Side-chain swaps in a minibinder for a Roseicella aquatilis protein

The target was a chemoreceptor zinc-binding domain-containing protein from Roseicella aquatilis, possibly just one domain of it: MTGFPRVPSRIVNCGAVRMSEFLNSAISAHLSWKGQLRRAMESPTSLNVAEAESDCLCSLGKWLQGTKGKERDSSEFKSLVASHATFHKAAGRVARLIQAGKQQEATAALEGGEFATASKETVKAIMALKTKLAAA

The starting design was a 69-residue minibinder: EIEEFFKEAIKKAEKELNEDNHDHATEILMEFIDLLEDMVRKNSGGGDSEFYEEVLKMAIEYLLSILDD

Predicted starting complex, target first:
Amino acid sequence: MTGFPRVPSRIVNCGAVRMSEFLNSAISAHLSWKGQLRRAMESPTSLNVAEAESDCLCSLGKWLQGTKGKERDSSEFKSLVASHATFHKAAGRVARLIQAGKQQEATAALEGGEFATASKETVKAIMALKTKLAAA
Amino acid sequence: EIEEFFKEAIKKAEKELNEDNHDHATEILMEFIDLLEDMVRKNSGGGDSEFYEEVLKMAIEYLLSILDD
């Protein structure tokens, strides 16, 4: 039990106390898309293509759109906006391949360079923003 | 069992993150995430996959919280 992950409660108020906890949850949520897309290959009716391809329907995307002021000017914030949009574009491509029944192409796209690169860059961008905010 | 494997993998990742000066934290996390996802895939028959994805999510958030400290 010691060292076991905290049971996640949804971050009900993402601006309340710990921005680092919100950003950590954003990392885990975006990494979970790989598993969700894999499961959709077995059961395509579970797939929500609009959520996969949209960078504004998830909690991180809503936070990025709603952020105002000087925070938007930082290179870390701008990099995250860009990498996050690229991630959902790649996830959307995988989702559309699954919807079209092109499972071998979807598997290659999911495991291949564009999605894997976008996922890694998004995680790096979130971690960079988290570090910047902690230093402030 | 899968639960014991998760505990040992999290312990190993925790050690590696604590020894790293944040220079390679993303790479370390990505490698452990891949390892844990593979274990979930190999040991899930499908019906429990949502549960194991939530456990994976909690494990990731715990490891990230270590970097916050």

The site lay on the target's helices. From the binder's second helix, Thr26, Leu29 and Met30 rested on the target's stretch from Lys120 to Met127, and Ile33 on its Leu31. The third helix ran past the target's Asn24, Ile27, Ser28 and Leu31, with salt bridges from Glu53 to target Arg39 and from Asp68 to target Lys130. All structures and binding outcomes here were computed, not measured.

The first mutant combined Glu50→Leu and Ile60→Val in the third helix. Glu50 had no lasting contact, while Ile60 lay against target Leu31. The pair came out ahead in the prediction. Val60 kept that contact, Leu50 settled against target Arg39, and the pose shifted, with binder Arg41 no longer near the like charge of target Arg38. The new packing and the eased repulsion may both have helped. This became the best design so far, with both swaps carried forward.

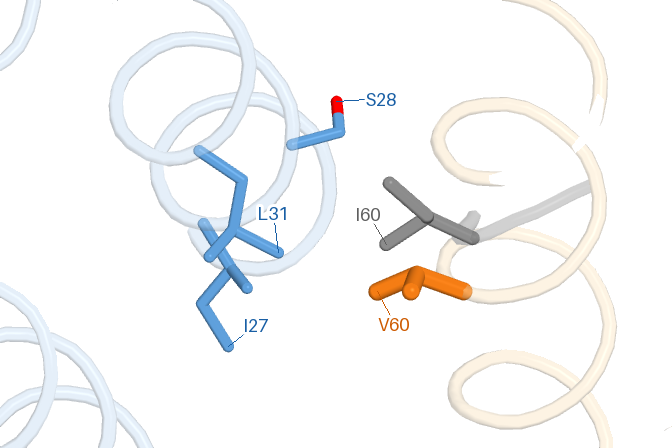
Ile60→Val beside target Ile27, Ser28 and Leu31, with the old side chain gray, the new one orange and target residues blue. Each close-up shows one of several predicted models, with close polar atoms joined by dashes; the text counts only contacts that most of the models share.

Next came Met30→Leu and Ser49→Leu. Met30 sat against the target's Lys120 and Val123, and Ser49, in the third helix, made no regular contact. The prediction was essentially unchanged, and neither swap was kept. Leu30 also reached target Lys124, while Leu49 only grazed Arg38 and Arg39. Leucine seemed to do much the same hydrophobic job as methionine.

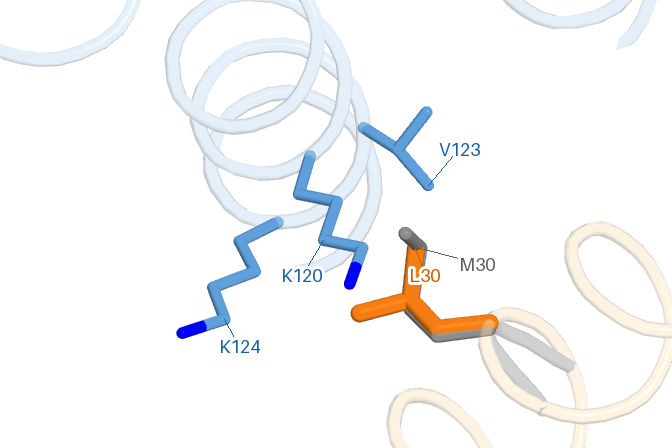
Met30→Leu near target Lys120, Val123 and Lys124, with the old binder overlaid on the new pose.

Met30→Leu, at that same Lys120 and Val123 patch, was then paired with Gly46→Pro, at a loop position with no steady hold on the target. This mutant came out about level and was set aside. Leu30 again added target Lys124, Pro46 met target Glu42, and binder Arg41 gained a salt bridge to Glu111. Extra contacts evidently did not guarantee a predicted gain.

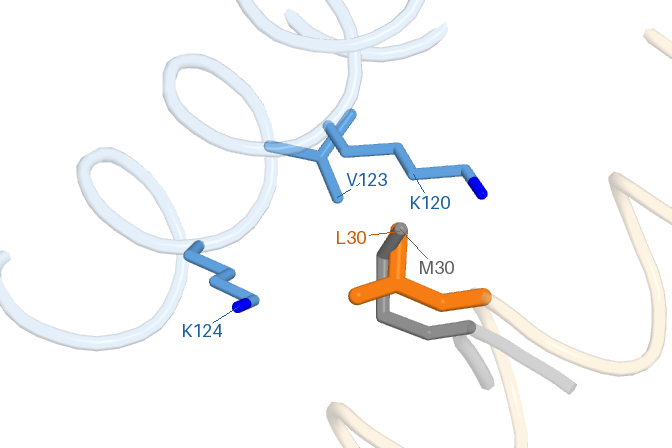
Met30→Leu among target Lys120, Val123 and Lys124.

Another mutant carried Arg41→Tyr and Glu61→Asp. Arg41, in the second helix, leaned on target Glu111, and Glu61, in the third, touched and hydrogen-bonded to target Ser28. The swaps were predicted to destabilize the complex greatly, leaving no reliable pose. Aspartate may have been too short to reach the serine, and tyrosine removed a positive charge beside an acid.

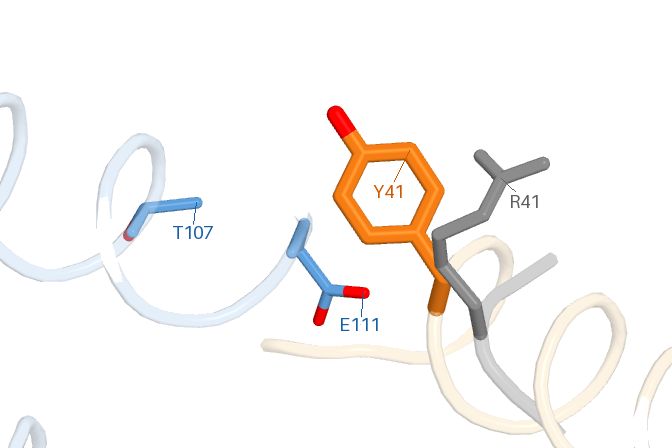
Arg41→Tyr near target Thr107 and Glu111, overlaid on the earlier pose.

Glu53→Ala and Leu64→Tyr both altered the third helix. Glu53 lay over target Gly35 and paired with Arg38 and Arg39, while Leu64 nestled among the target's Asn24, Ile27 and Met127. The combination was computed to be highly unfavorable, and its binding arrangement was uncertain. Alanine could form no salt bridges, and tyrosine may have overfilled the leucine's place.

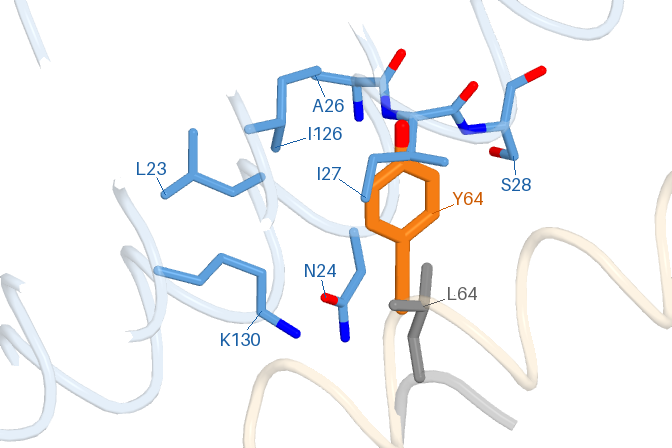
Leu64→Tyr near target Asn24, Ile27 and Lys130, overlaid on the earlier pose.

Glu37→Ala and Glu53→Arg replaced two acids, the first bridging from the second helix to target Lys34, the other to Arg38 and Arg39. In the prediction this mutant fell far behind, with no dependable placement. It probably suffered from withdrawing negative charge from a basic patch and adding a positive one.

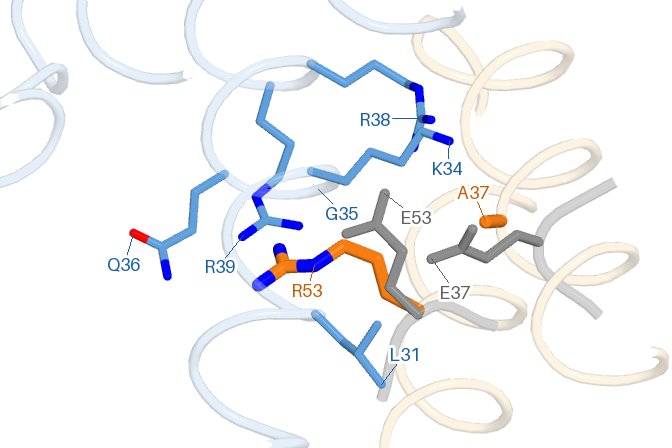
Glu53→Arg and Glu37→Ala by target Lys34, Arg38 and Arg39, overlaid on the earlier pose.

Leu29→Glu and Leu64→Glu changed two leucines that both touched target Met127, with Leu64 also on Asn24 and Ile27. The pair was predicted to be severely destabilizing, and no clear pose emerged. Burying carboxylates against methionine and isoleucine would likely cost them their water with little in return.

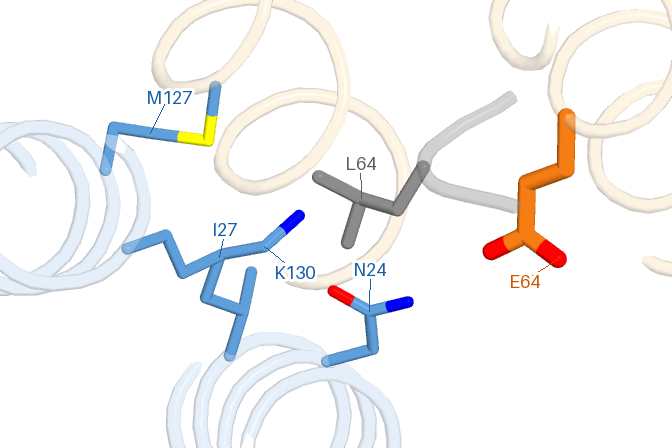
Leu64→Glu near target Asn24, Ile27, Met127 and Lys130, overlaid on the earlier pose.

Then came Met30→Val, on the target's Lys120 and Val123, with Ser65→Phe, where the third-helix serine just brushed target Asn24. This was computed to be very unfavorable, and the binder could not be placed with confidence. Since leucine had been tolerated at position 30, valine may have been too short or too poor a helix former, though the bulky phenylalanine could equally have been responsible.

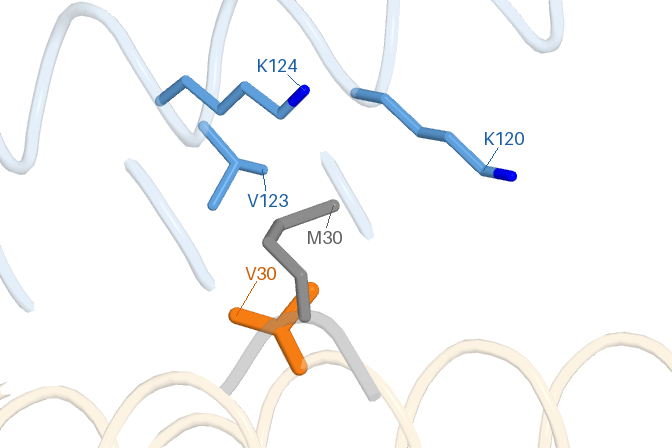
Met30→Val beside target Lys120, Val123 and Lys124, overlaid on the earlier pose.

The next mutant joined Asp34→Gln to Val60→Lys. Binder Asp34, in the second helix, formed a salt bridge with target Lys120, and Val60 covered target Leu31. It came out well behind in the prediction, without a trustworthy pose. Glutamine gave up the charge pairing, and lysine put a charge where both isoleucine and valine had offered hydrocarbon. Either could explain the loss.

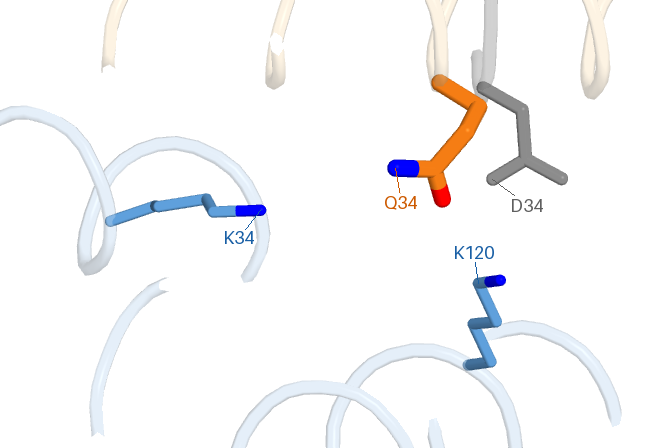
Asp34→Gln near target Lys34 and Lys120, overlaid on the earlier pose.

Glu53→Thr and Leu64→Asn revisited the acid facing the target's two arginines and the leucine among its Asn24, Ile27 and Met127. A large destabilization of the complex was predicted, and the pose was unresolved. Threonine, like alanine and arginine before it, lacked the negative charge, and asparagine was presumably a poor partner for nonpolar neighbors.

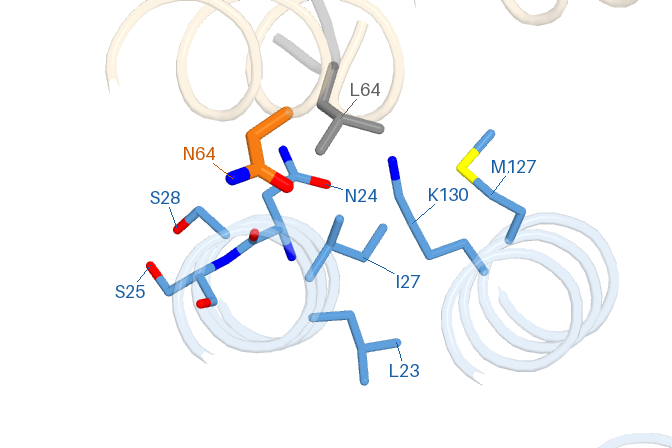
Leu64→Asn near target Asn24, Ile27 and Met127, overlaid on the earlier pose.

Leu64→Phe and Ser65→Asp changed adjacent residues, the leucine set against target Asn24, Ile27 and Met127 and the serine at the edge of Asn24. The result was computed to be strongly unfavorable, again with no convincing pose. Phenylalanine is hydrophobic, so shape may also have mattered at position 64, although the new aspartate could not be ruled out.

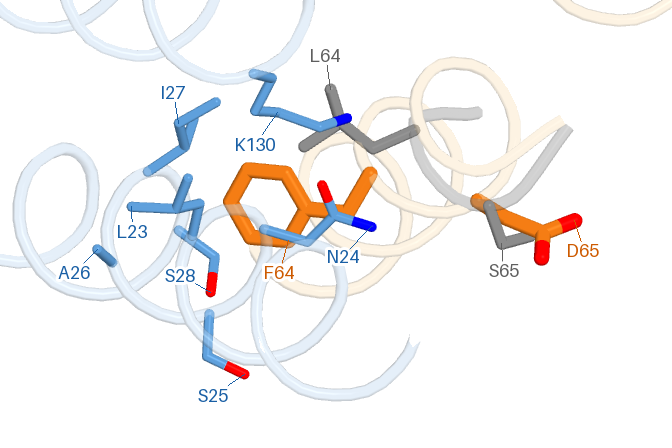
Leu64→Phe and Ser65→Asp near target Asn24, Ile27 and Ser28, overlaid on the earlier pose.

Glu37→Ala, at the salt bridge to target Lys34, was next combined with Leu64→Gln, at the same Ile27 and Met127 patch. The prediction put this mutant far behind and gave it no firm placement. Every replacement of Leu64 had fared badly, suggesting a need for a nonpolar side chain of leucine's shape, but each had come with a second swap.

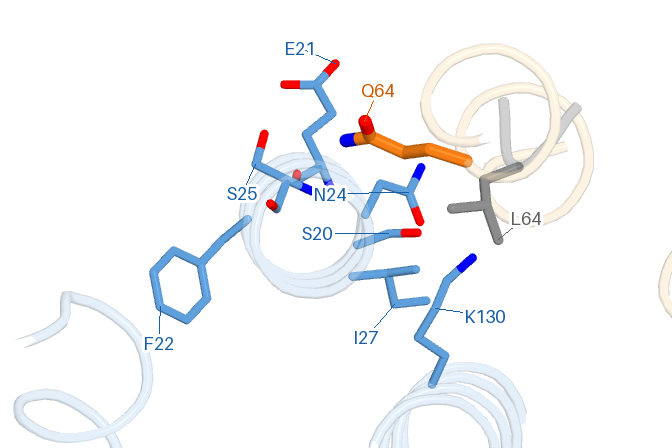
Leu64→Gln near target Asn24, Ile27 and Lys130, overlaid on the earlier pose.

Leu50→Phe and Leu67→Lys lay toward opposite ends of the third helix, where Leu50 rested on target Arg39 and Leu67 skimmed Met127. They were predicted to destabilize the complex. The binder took a different pose, with Phe50 making no persistent contact and Lys67 lying against target Thr131. That contact apparently did not make up for what was lost.

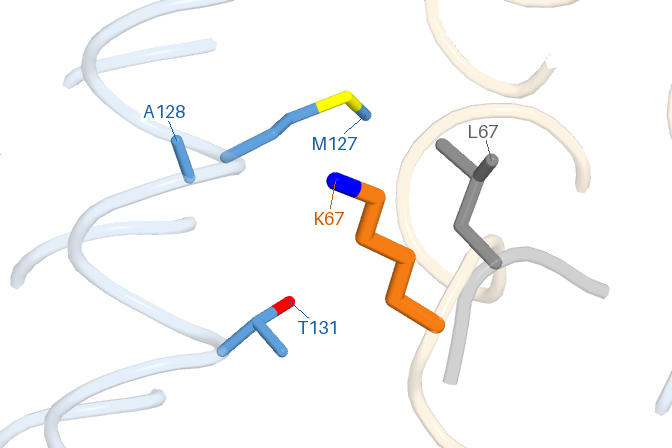
Leu67→Lys near target Met127, Ala128 and Thr131, with the old binder overlaid on the new pose.

Met30→Leu, on target Lys120 and Val123, returned alongside Lys57→Leu, where the third-helix lysine lay against target Ser28. This pair was computed to be favorable. Leu30 added Lys124 as before, and Leu57 spread across the target's Ser28, Leu31 and Ser32. Because Leu30 had appeared in two level mutants, the likelier source was Leu57, which extended the nonpolar cover of Leu31, though it was never tried alone. Both swaps entered the best design so far.

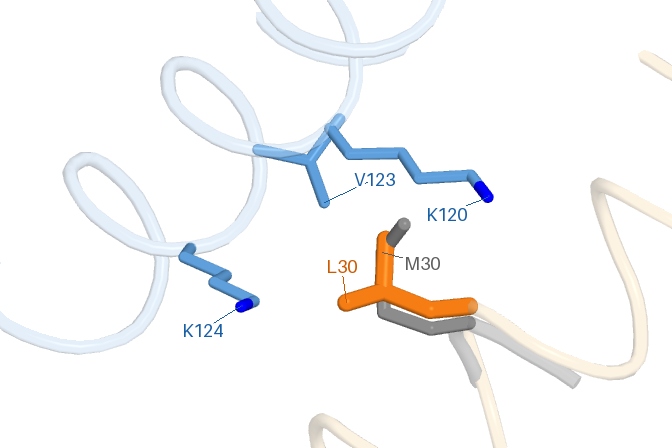
Met30→Leu against target Lys120, Val123 and Lys124.

His22→Gly and Ala25→Pro altered a loop residue and one near the start of the second helix, neither in steady contact with the target. The mutant was predicted to destabilize the complex drastically and had no credible pose. Contacts did not explain this. A flexible glycine or a backbone-constraining proline may have disturbed the binder's own fold.

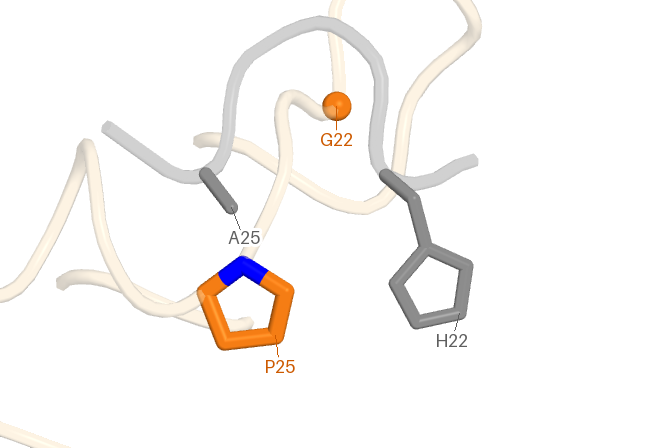
Ala25→Pro and His22→Gly overlaid on the earlier pose, with no target residue close enough to draw.

Val40→Ile, in the second helix, came with Leu56→Phe, in the third, and neither old residue consistently touched the target. The mutant came out ahead in the prediction. Ile40 still made no stable contact, but Phe56 reached target Leu31. The ring plausibly enlarged the hydrophobic cluster there, while isoleucine may have helped within the binder. Both swaps were kept.

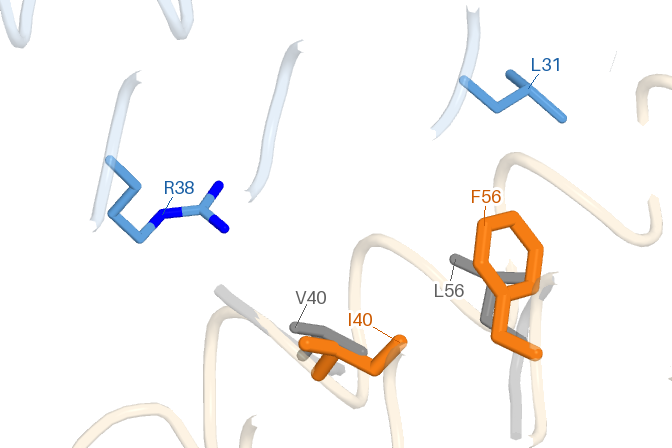
Leu56→Phe and Val40→Ile near target Leu31 and Arg38.

That mutant was the best overall, far ahead of the start in the prediction and with a confidently modelled interface. It carried Met30→Leu, Val40→Ile, Glu50→Leu, Leu56→Phe, Lys57→Leu and Ile60→Val: EIEEFFKEAIKKAEKELNEDNHDHATEILLEFIDLLEDMIRKNSGGGDSLFYEEVFLMAVEYLLSILDD

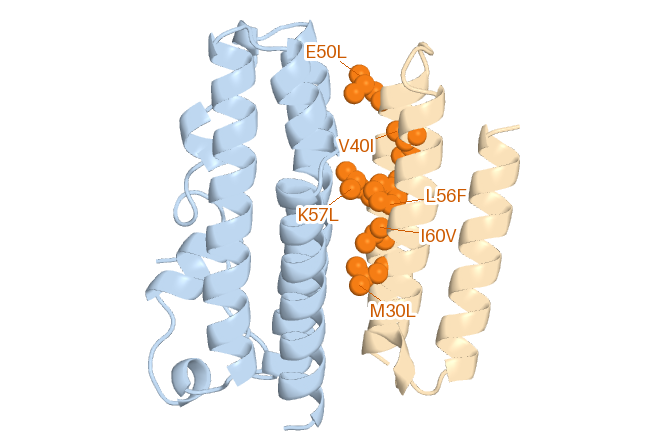
The final complex, with the target pale blue, the binder pale orange and side chains that differ from the start as orange spheres.

For this target, the predictions favored a hydrophobic center around its Leu31, supplied by the binder's Ile33, Phe56, Leu57 and Val60. They favored leucine at binder position 64 against Ile27 and Met127, at 29 against Met127 and at 50 against Arg39, and leucine or methionine at 30 against Val123. Around these, the preferred design kept acids facing the target's basic residues: Asp34 to Lys120, Glu37 to Lys34, Glu53 to Arg39 and Asp68 to Lys130, with Glu61 hydrogen-bonded to Ser28.

With the caution that swaps always came in pairs, the predictions argued against neutralizing or reversing the acids at 34, 37 and 53, shortening Glu61, putting charges at 29 or 60, placing polar or aromatic side chains at 64, and introducing glycine and proline together where the second helix began.